User: An exposed glutamate, flanked by two antibody arginines, sits on a strand of my target, a cupin from Bacillota. What makes an Fv better against this site?

Target: MKITKIDLTRELPQETDFIFSEKPVQGARLGKSGNNLYICSPRRYKLYTDASDTVSFLEGSGHFKWARGEKDFTAGDTFLVQECGEYEINGACTFIVLRD

Starting Fv: VH: QVQLVESGGGVVRPGRSLRLSCAASGFTFSSYDMNWVRQAPGKGLEWVAYIYIGGDDKYYRDSVKGRFTISRDDSKNTLYLQMNSLRTEDTAVYYCARDRGADSSDSYSDDDDQVWGLGTTVTVSS VL: DIVMTQSPLSLSVTPGEPASISCRSSQSLEDVDGRNYLDWYLQKPGHSPQLLIYLASKRASGVPDRFSGSGSGTEYTLKISRVEAEDVGVYYCMQDIDFPYTFGQGTKLEIK

Predicted starting complex, target first:
Amino acid sequence: MKITKIDLTRELPQETDFIFSEKPVQGARLGKSGNNLYICSPRRYKLYTDASDTVSFLEGSGHFKWARGEKDFTAGDTFLVQECGEYEINGACTFIVLRD
Amino acid sequence: QVQLVESGGGVVRPGRSLRLSCAASGFTFSSYDMNWVRQAPGKGLEWVAYIYIGGDDKYYRDSVKGRFTISRDDSKNTLYLQMNSLRTEDTAVYYCARDRGADSSDSYSDDDDQVWGLGTTVTVSS
Amino acid sequence: DIVMTQSPLSLSVTPGEPASISCRSSQSLEDVDGRNYLDWYLQKPGHSPQLLIYLASKRASGVPDRFSGSGSGTEYTLKISRVEAEDVGVYYCMQDIDFPYTFGQGTKLEIK
Repeated sequence: MKITKIDLTRELPQETDFIFSEKPVQGARLGKSGNNLYICSPRRYKLYTDASDTVSFLEGSGHFKWARGEKDFTAGDTFLVQECGEYEINGACTFIVLRD
Repeated sequence: QVQLVESGGGVVRPGRSLRLSCAASGFTFSSYDMNWVRQAPGKGLEWVAYIYIGGDDKYYRDSVKGRFTISRDDSKNTLYLQMNSLRTEDTAVYYCARDRGADSSDSYSDDDDQVWGLGTTVTVSS
Repeated sequence: DIVMTQSPLSLSVTPGEPASISCRSSQSLEDVDGRNYLDWYLQKPGHSPQLLIYLASKRASGVPDRFSGSGSGTEYTLKISRVEAEDVGVYYCMQDIDFPYTFGQGTKLEIK
């Protein structure tokens, strides 16, 4: 798995574009808009990709963790997550996962 | 050689305190979330507490909230459970457990499996 | 809290025969990625628990392929295709999708 900080080059969906689940998922507030995810997590959130994810942070700070790596993030950062695998987003944060 | 060894168990009266320690070796302790899990005599497993990497985020089962404090000292590769105001229902074997690391799609890795300690016995009786 | 309910609570099995243990959760354990946050543990007599299956169907390191996990949503199954004497102990399912993490009651497996 490879996680690389990039510049965001598109408009993000607005929070109001998402349909939110009634119950928490992994303790997080989770919304969906097509394949895109809006996640407000108070702690650790586990994700899996079979291709690539673009992750854009709206609020908070913490770090990514995957099998053999860690990488810090803060609000305003955008990352490309490539190569199949599981990764974690650790820390209280709000982010959008783009999968379109 | 991944190893977790608990200590600090004993026999105490209700209302007293104990501090459990879990010494970690054979892996990078600071890179893993950690758990305490307990098992009362003749009973099933019961999750007690969880601590994230860095040690700032902690979670507890309701029955121990306000009485128990999980902590870690990464410089000593040691996990702790401070147990205050002990009750007879806290009598159990206490295990520390390393949380599972992230799974990879491209390779099988046994280095990131969950690992449990040997347990330390806490008995709370009058 | 997510309630985990195991069935049966006790099994007596002839060596070489199959065994099956069910686990039901009070809420879905499935994430948006289609992964099911359900683990299976074995606690052999006098030992610490050991992980057998994670993410409902993935075998932990060193676990024989006669152990298999399946299921999704709220219903999960552990199967042992051919029970051996070393499989004796108590089997627990556990969910780790949300805190507090919760275990099933346990299923005691004995050899007949």

Expert: Single and paired edits offer clues, though every structure and outcome here comes from a prediction model, not from measurement. Each mutant is compared with the parent sequence, the best so far. Numbering is sequential along each chain. Antibody residues are marked heavy or light, and unmarked residues are the target's.

User: Light R35 lies against Y48 and forms a salt bridge with that glutamate, E86. What does light R35→S do?

Expert: It ranks lower, and the antibody cannot be placed with confidence. Serine probably lacks the reach and charge to hold either partner.

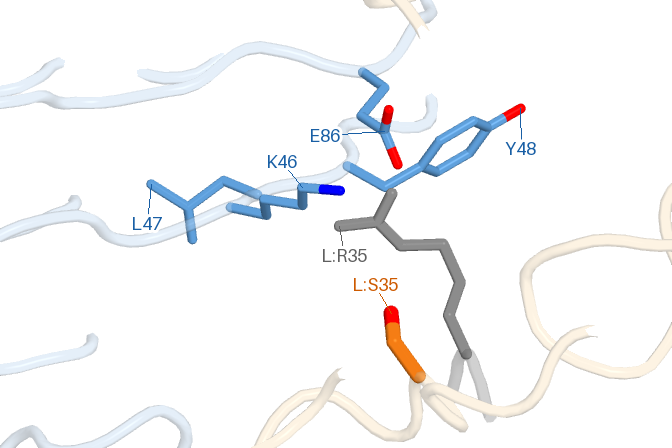
Light R35→S near Y48 and E86, with the old side chain gray, the new one orange and target residues blue. Throughout, dashed lines are the polar contacts of just the one model drawn; the text follows the consensus of the predictions, so the two can differ.

User: And light D33→G? The aspartate touches Y48, hydrogen-bonds to its backbone and pairs with R99.

Expert: This is predicted to destabilize the complex, and no reliable arrangement emerges. Removing the side chain likely removes an anchor for CDR-L1.

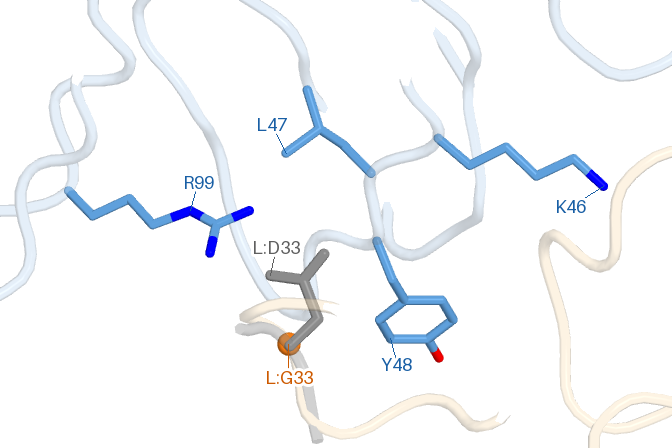
Light D33→G beside target Y48 and R99.

User: What about heavy A102→L/light Y37→P? The alanine touches W66 and E86, the tyrosine Q26 and K46.

Expert: The pair ranks higher and becomes the parent sequence. Leucine adds K65 and E88, while proline makes no lasting contact. Fuller packing may outweigh the lost ring, but this mutant cannot separate the edits.

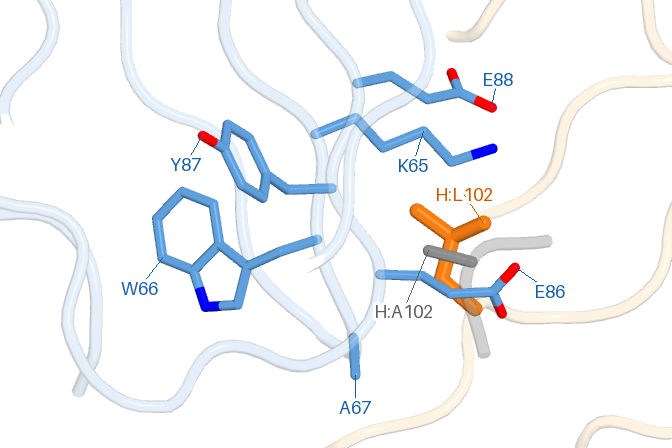
Heavy A102→L among target K65, W66, E86 and E88.

User: Heavy D103 holds E86 through backbone hydrogen bonds, despite their like charges. How does heavy D103→E fare?

Expert: It comes out ahead in the prediction and is kept. Its contacts with E86 are unchanged, so they do not explain the gain.

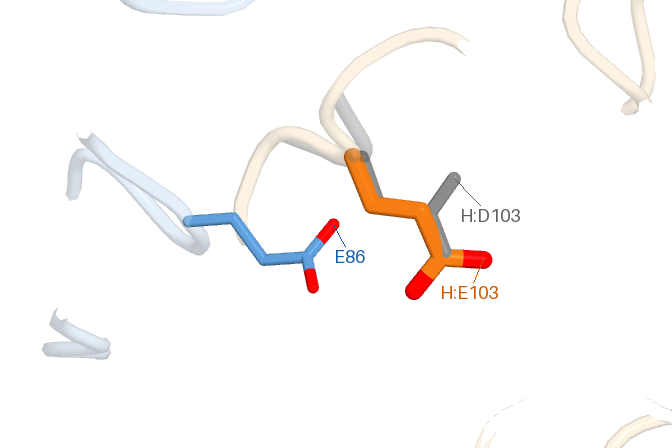
Heavy D103→E next to target E86.

User: Light P37 has no regular partner. What happens with light P37→Y?

Expert: The reversal is predicted to be beneficial and carries forward. Tyrosine rests on K46 again, which suggests that the earlier pair advanced despite its proline.

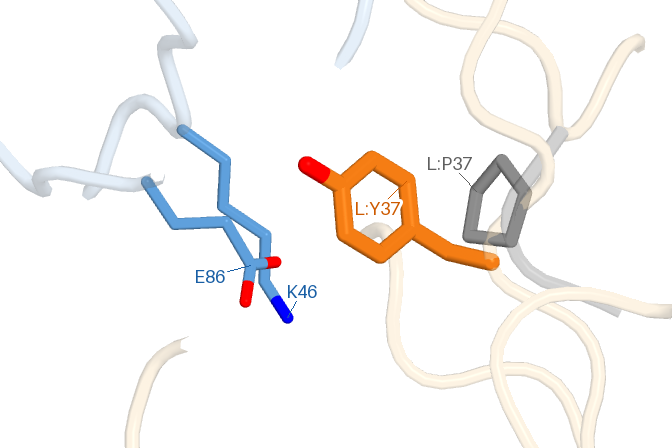
Light P37→Y near target K46 and E86.

User: Next is light L55→I/light D98→N. The leucine grazes E86, while the aspartate touches Q26 and pairs with R43.

Expert: This mutant ranks worse. Isoleucine still only grazes E86. Asparagine keeps Q26 and bonds to the G27 backbone but loses the salt bridge, a plausible cost, though neither edit is tested alone.

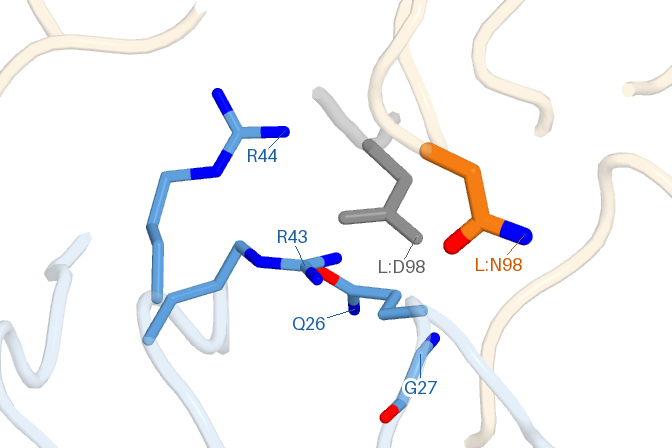
Light D98→N with target Q26, G27 and R43.

User: And heavy L102→F/heavy S104→D? The leucine sits against K65, W66, E86 and E88; the serine brushes M1, A67, C84 and G85.

Expert: It comes out behind in the prediction. Phenylalanine adds A67 and Y87, and aspartate settles against A67, so extra contact is not enough. The ring may be too bulky, or the acid unwelcome near E86.

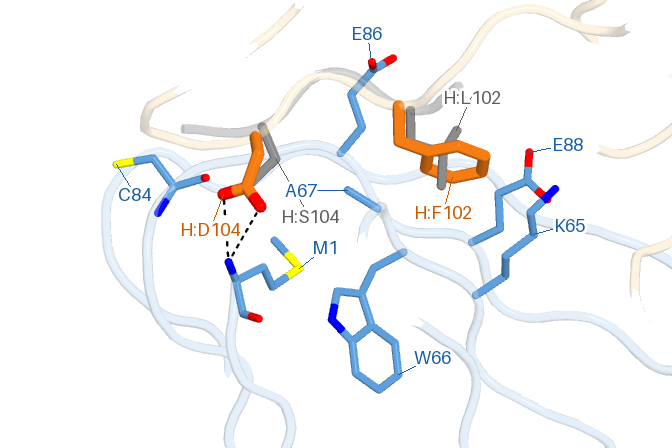
Heavy L102→F/heavy S104→D around target K65, W66, A67 and E86.

User: Heavy G54, in CDR-H2, makes no consistent contact. What about heavy G54→K?

Expert: It is predicted to stabilize the complex and joins the parent sequence. Lysine lies along H63 and forms a salt bridge with E70, while nearby heavy D56 gains a hydrogen bond to H63. A long, positive side chain seems to suit this acidic spot.

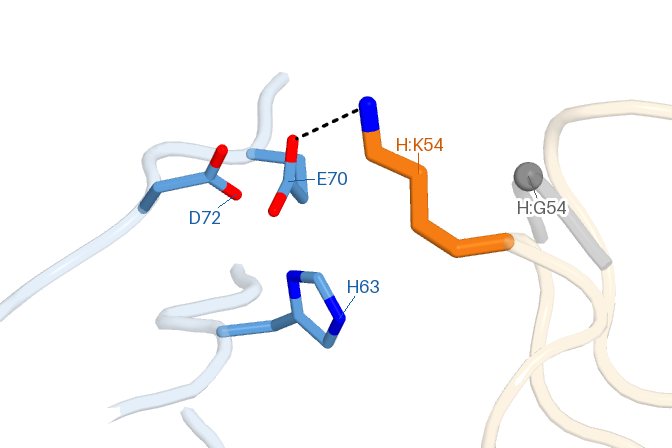
Heavy G54→K near target H63, E70 and D72.

User: How about heavy E103→H/light F99→W? The glutamate packs against E86 and bonds to it through the backbone; the phenylalanine covers R43 and R44.

Expert: Together they rank lower. Histidine keeps the backbone bonds and removes the like charge but loses the packing, while tryptophan touches both arginines. Either lost packing or the larger ring could be responsible.

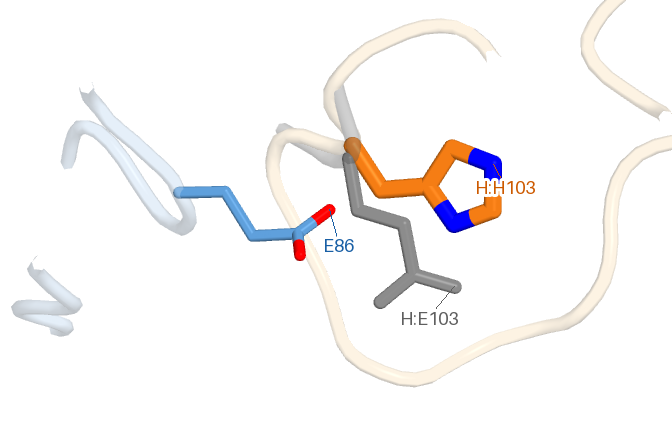
Heavy E103→H beside target E86.

User: What does heavy K54→Y do, given the lysine's contact with H63 and salt bridge to E70?

Expert: It ranks far worse. Tyrosine still touches both residues but cannot form the salt bridge, so charge probably matters more here than filling space.

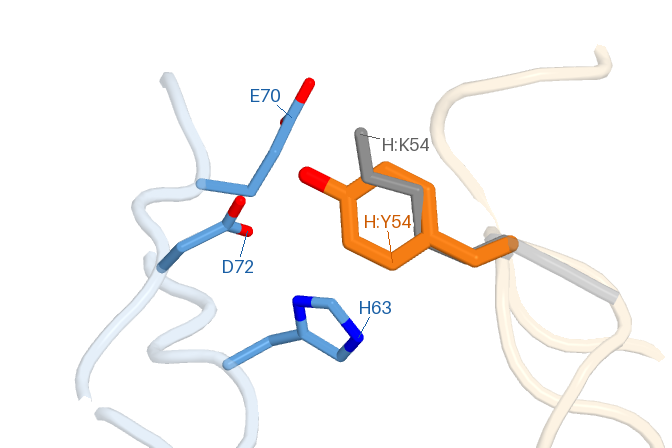
Heavy K54→Y with target H63, E70 and D72.

User: And heavy K54→Y/heavy E103→D, changing the partners of both E70 and E86?

Expert: This is predicted to be strongly deleterious. Aspartate preserves the E86 contacts, but tyrosine now touches only H63. Given its result alone, the tyrosine edit likely accounts for much of the drop.

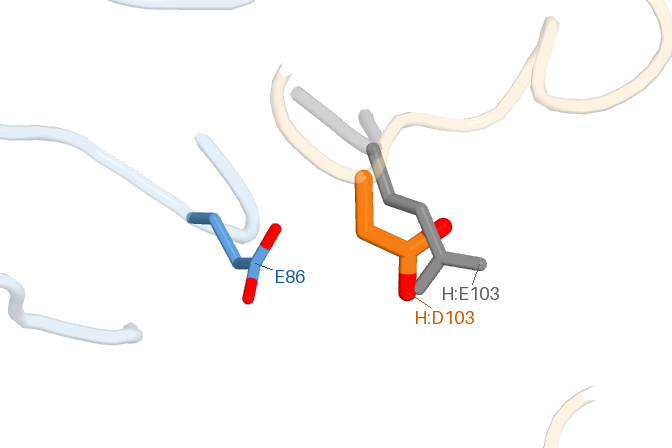
Heavy E103→D against target E86.

User: Consider heavy D57→I/heavy D99→E. The first aspartate skims H63, N90 and G91; the second has no stable contact in the parent sequence.

Expert: The mutant ranks better, and both edits stay. Isoleucine packs against H63 and N90, and glutamate forms a salt bridge with R44. Added nonpolar surface and longer reach could each help, but their shares are unknown.

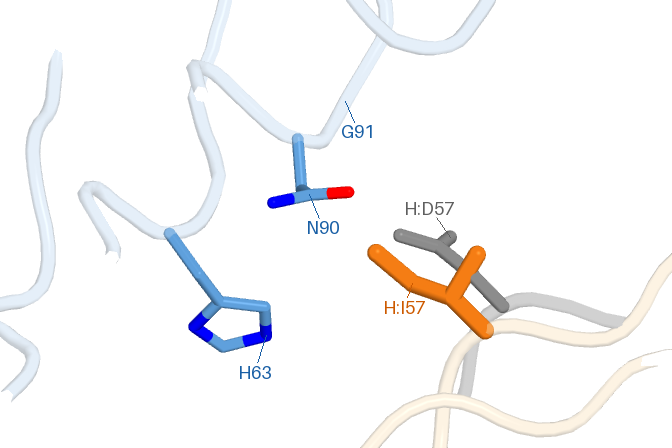
Heavy D57→I near target H63, N90 and G91.

User: What of heavy D33→Q/heavy D112→N? The former pairs with K65 close to the like-charged E88; the latter has no steady partner.

Expert: They are predicted to be neutral, so the parent sequence stands. Glutamine hydrogen-bonds to E88, and asparagine remains unengaged. Relieved repulsion may offset the lost salt bridge.

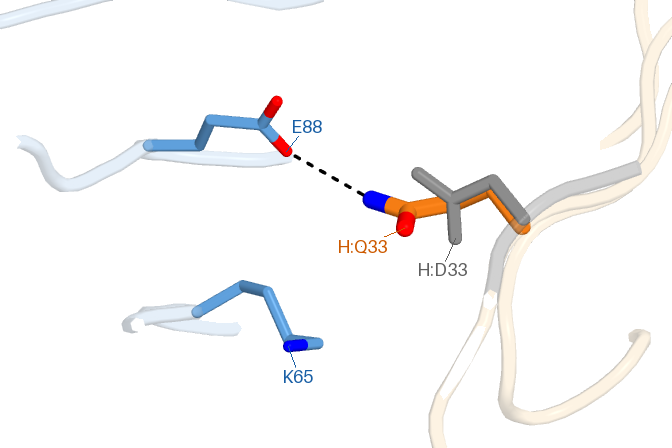
Heavy D33→Q with target K65 and E88.

User: And heavy I53→K/heavy S109→D? The isoleucine touches K65 and E70, the serine nothing consistently.

Expert: The ranking is about the same, and neither is kept. Lysine touches the same two residues without a salt bridge, and aspartate finds no partner. Merely placing a positive charge near E70 seems insufficient.

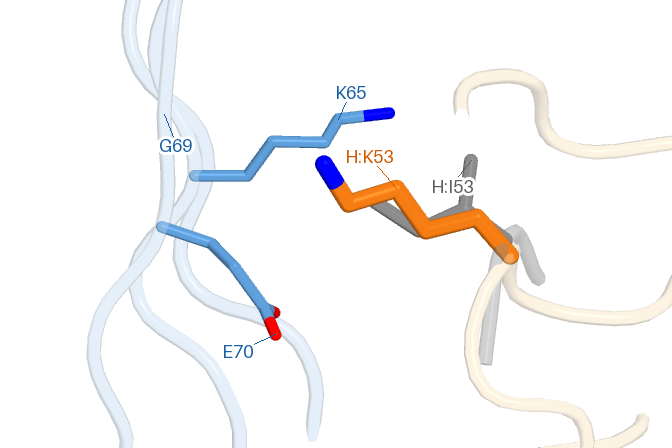
Heavy I53→K beside target K65 and E70.

User: Heavy S105 touches D50 and bonds to the E83 backbone. How does heavy S105→D do?

Expert: It comes out level in the prediction and is set aside. Aspartate loses both contacts and sits near the negative E83, so the serine's contacts apparently contribute little.

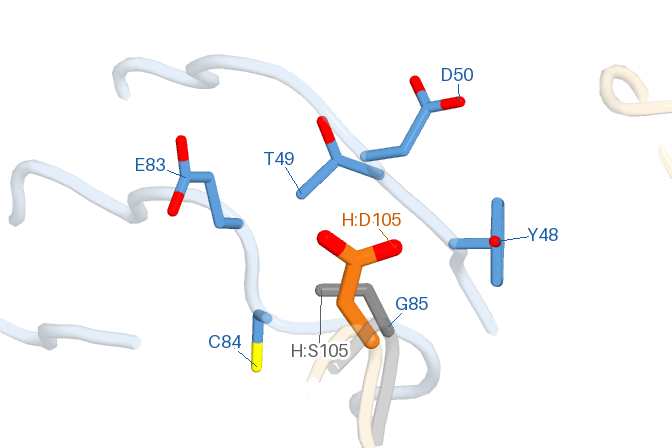
Heavy S105→D near target D50 and E83.

User: What about heavy E103→D/heavy S105→D, which also shortens the residue bonded to E86?

Expert: Again the rank hardly moves, and the parent sequence stays. Heavy D103 keeps the E86 contacts, while heavy D105 has no lasting ones. Glutamate's earlier advantage may therefore depend on context.

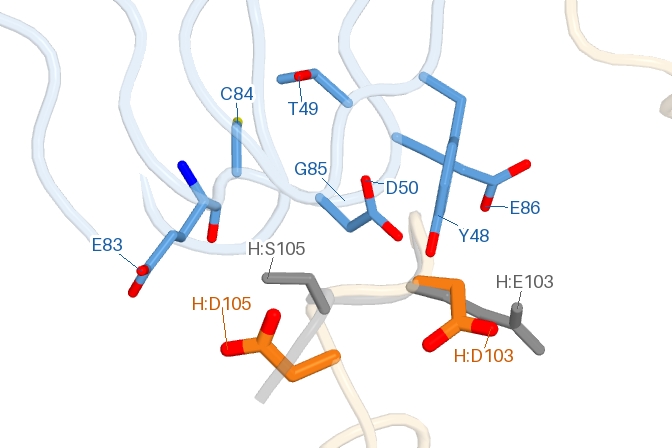
Heavy E103→D/heavy S105→D among target D50, E83 and E86.

User: And light D98→Q/light F99→Y? The aspartate touches Q26 and pairs with R43; the phenylalanine lies on R43 and R44.

Expert: This comes out behind in the prediction. Tyrosine adds a hydrogen bond to R44, while glutamine keeps Q26 and trades the salt bridge for a bond to the G27 backbone. Both amides tried here point to a need for negative charge, although each comes with a second edit.

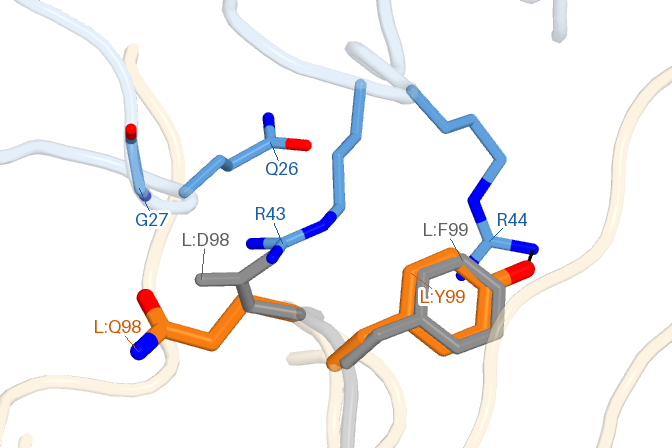
Light D98→Q/light F99→Y with target Q26, G27, R43 and R44.

User: Which design ranks highest overall, and what does this target want?

Expert: The best carries heavy G54→K/D57→I/D99→E/A102→L/D103→E with the starting light chain. It ranks far above the start, and its interface is confidently predicted.

Final Fv: VH: QVQLVESGGGVVRPGRSLRLSCAASGFTFSSYDMNWVRQAPGKGLEWVAYIYIKGDIKYYRDSVKGRFTISRDDSKNTLYLQMNSLRTEDTAVYYCARERGLESSDSYSDDDDQVWGLGTTVTVSS VL: DIVMTQSPLSLSVTPGEPASISCRSSQSLEDVDGRNYLDWYLQKPGHSPQLLIYLASKRASGVPDRFSGSGSGTEYTLKISRVEAEDVGVYYCMQDIDFPYTFGQGTKLEIK

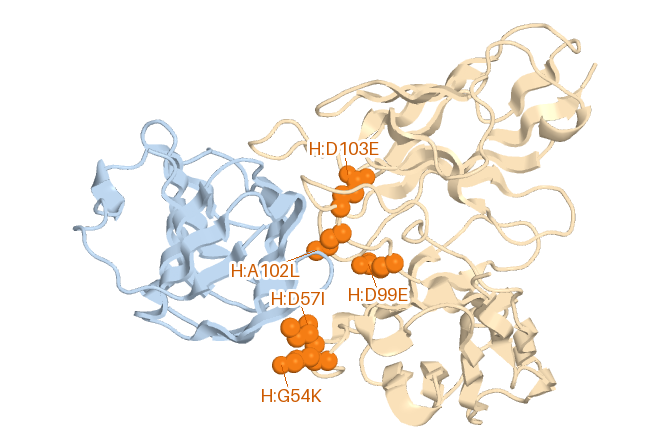
The whole final complex, with the target pale blue, the binder pale orange and side chains that differ from the start as orange spheres.

The predictions favor charges that reach specific partners. The clearest cases are heavy K54 with E70 and D72, light R35 with E86, and light D33 with R99. Paired edits also support acids at heavy 99, facing R44, and light 98, facing R43.

Around these, they favor tyrosine at light 37 against K46 and, again from paired edits, medium aliphatic side chains: leucine at heavy 102 beside W66 and isoleucine at heavy 57 against H63 and N90. Heavy 103 holds E86 through its backbone, with glutamate preferred in one setting. Heavy 33, 53 and 105 tolerate the edits tried.

The main things to avoid are exchanging heavy K54 for an uncharged ring and trimming light R35 or light D33. With less certainty, the predictions also disfavor neutralizing light D98 or enlarging heavy L102 or light F99.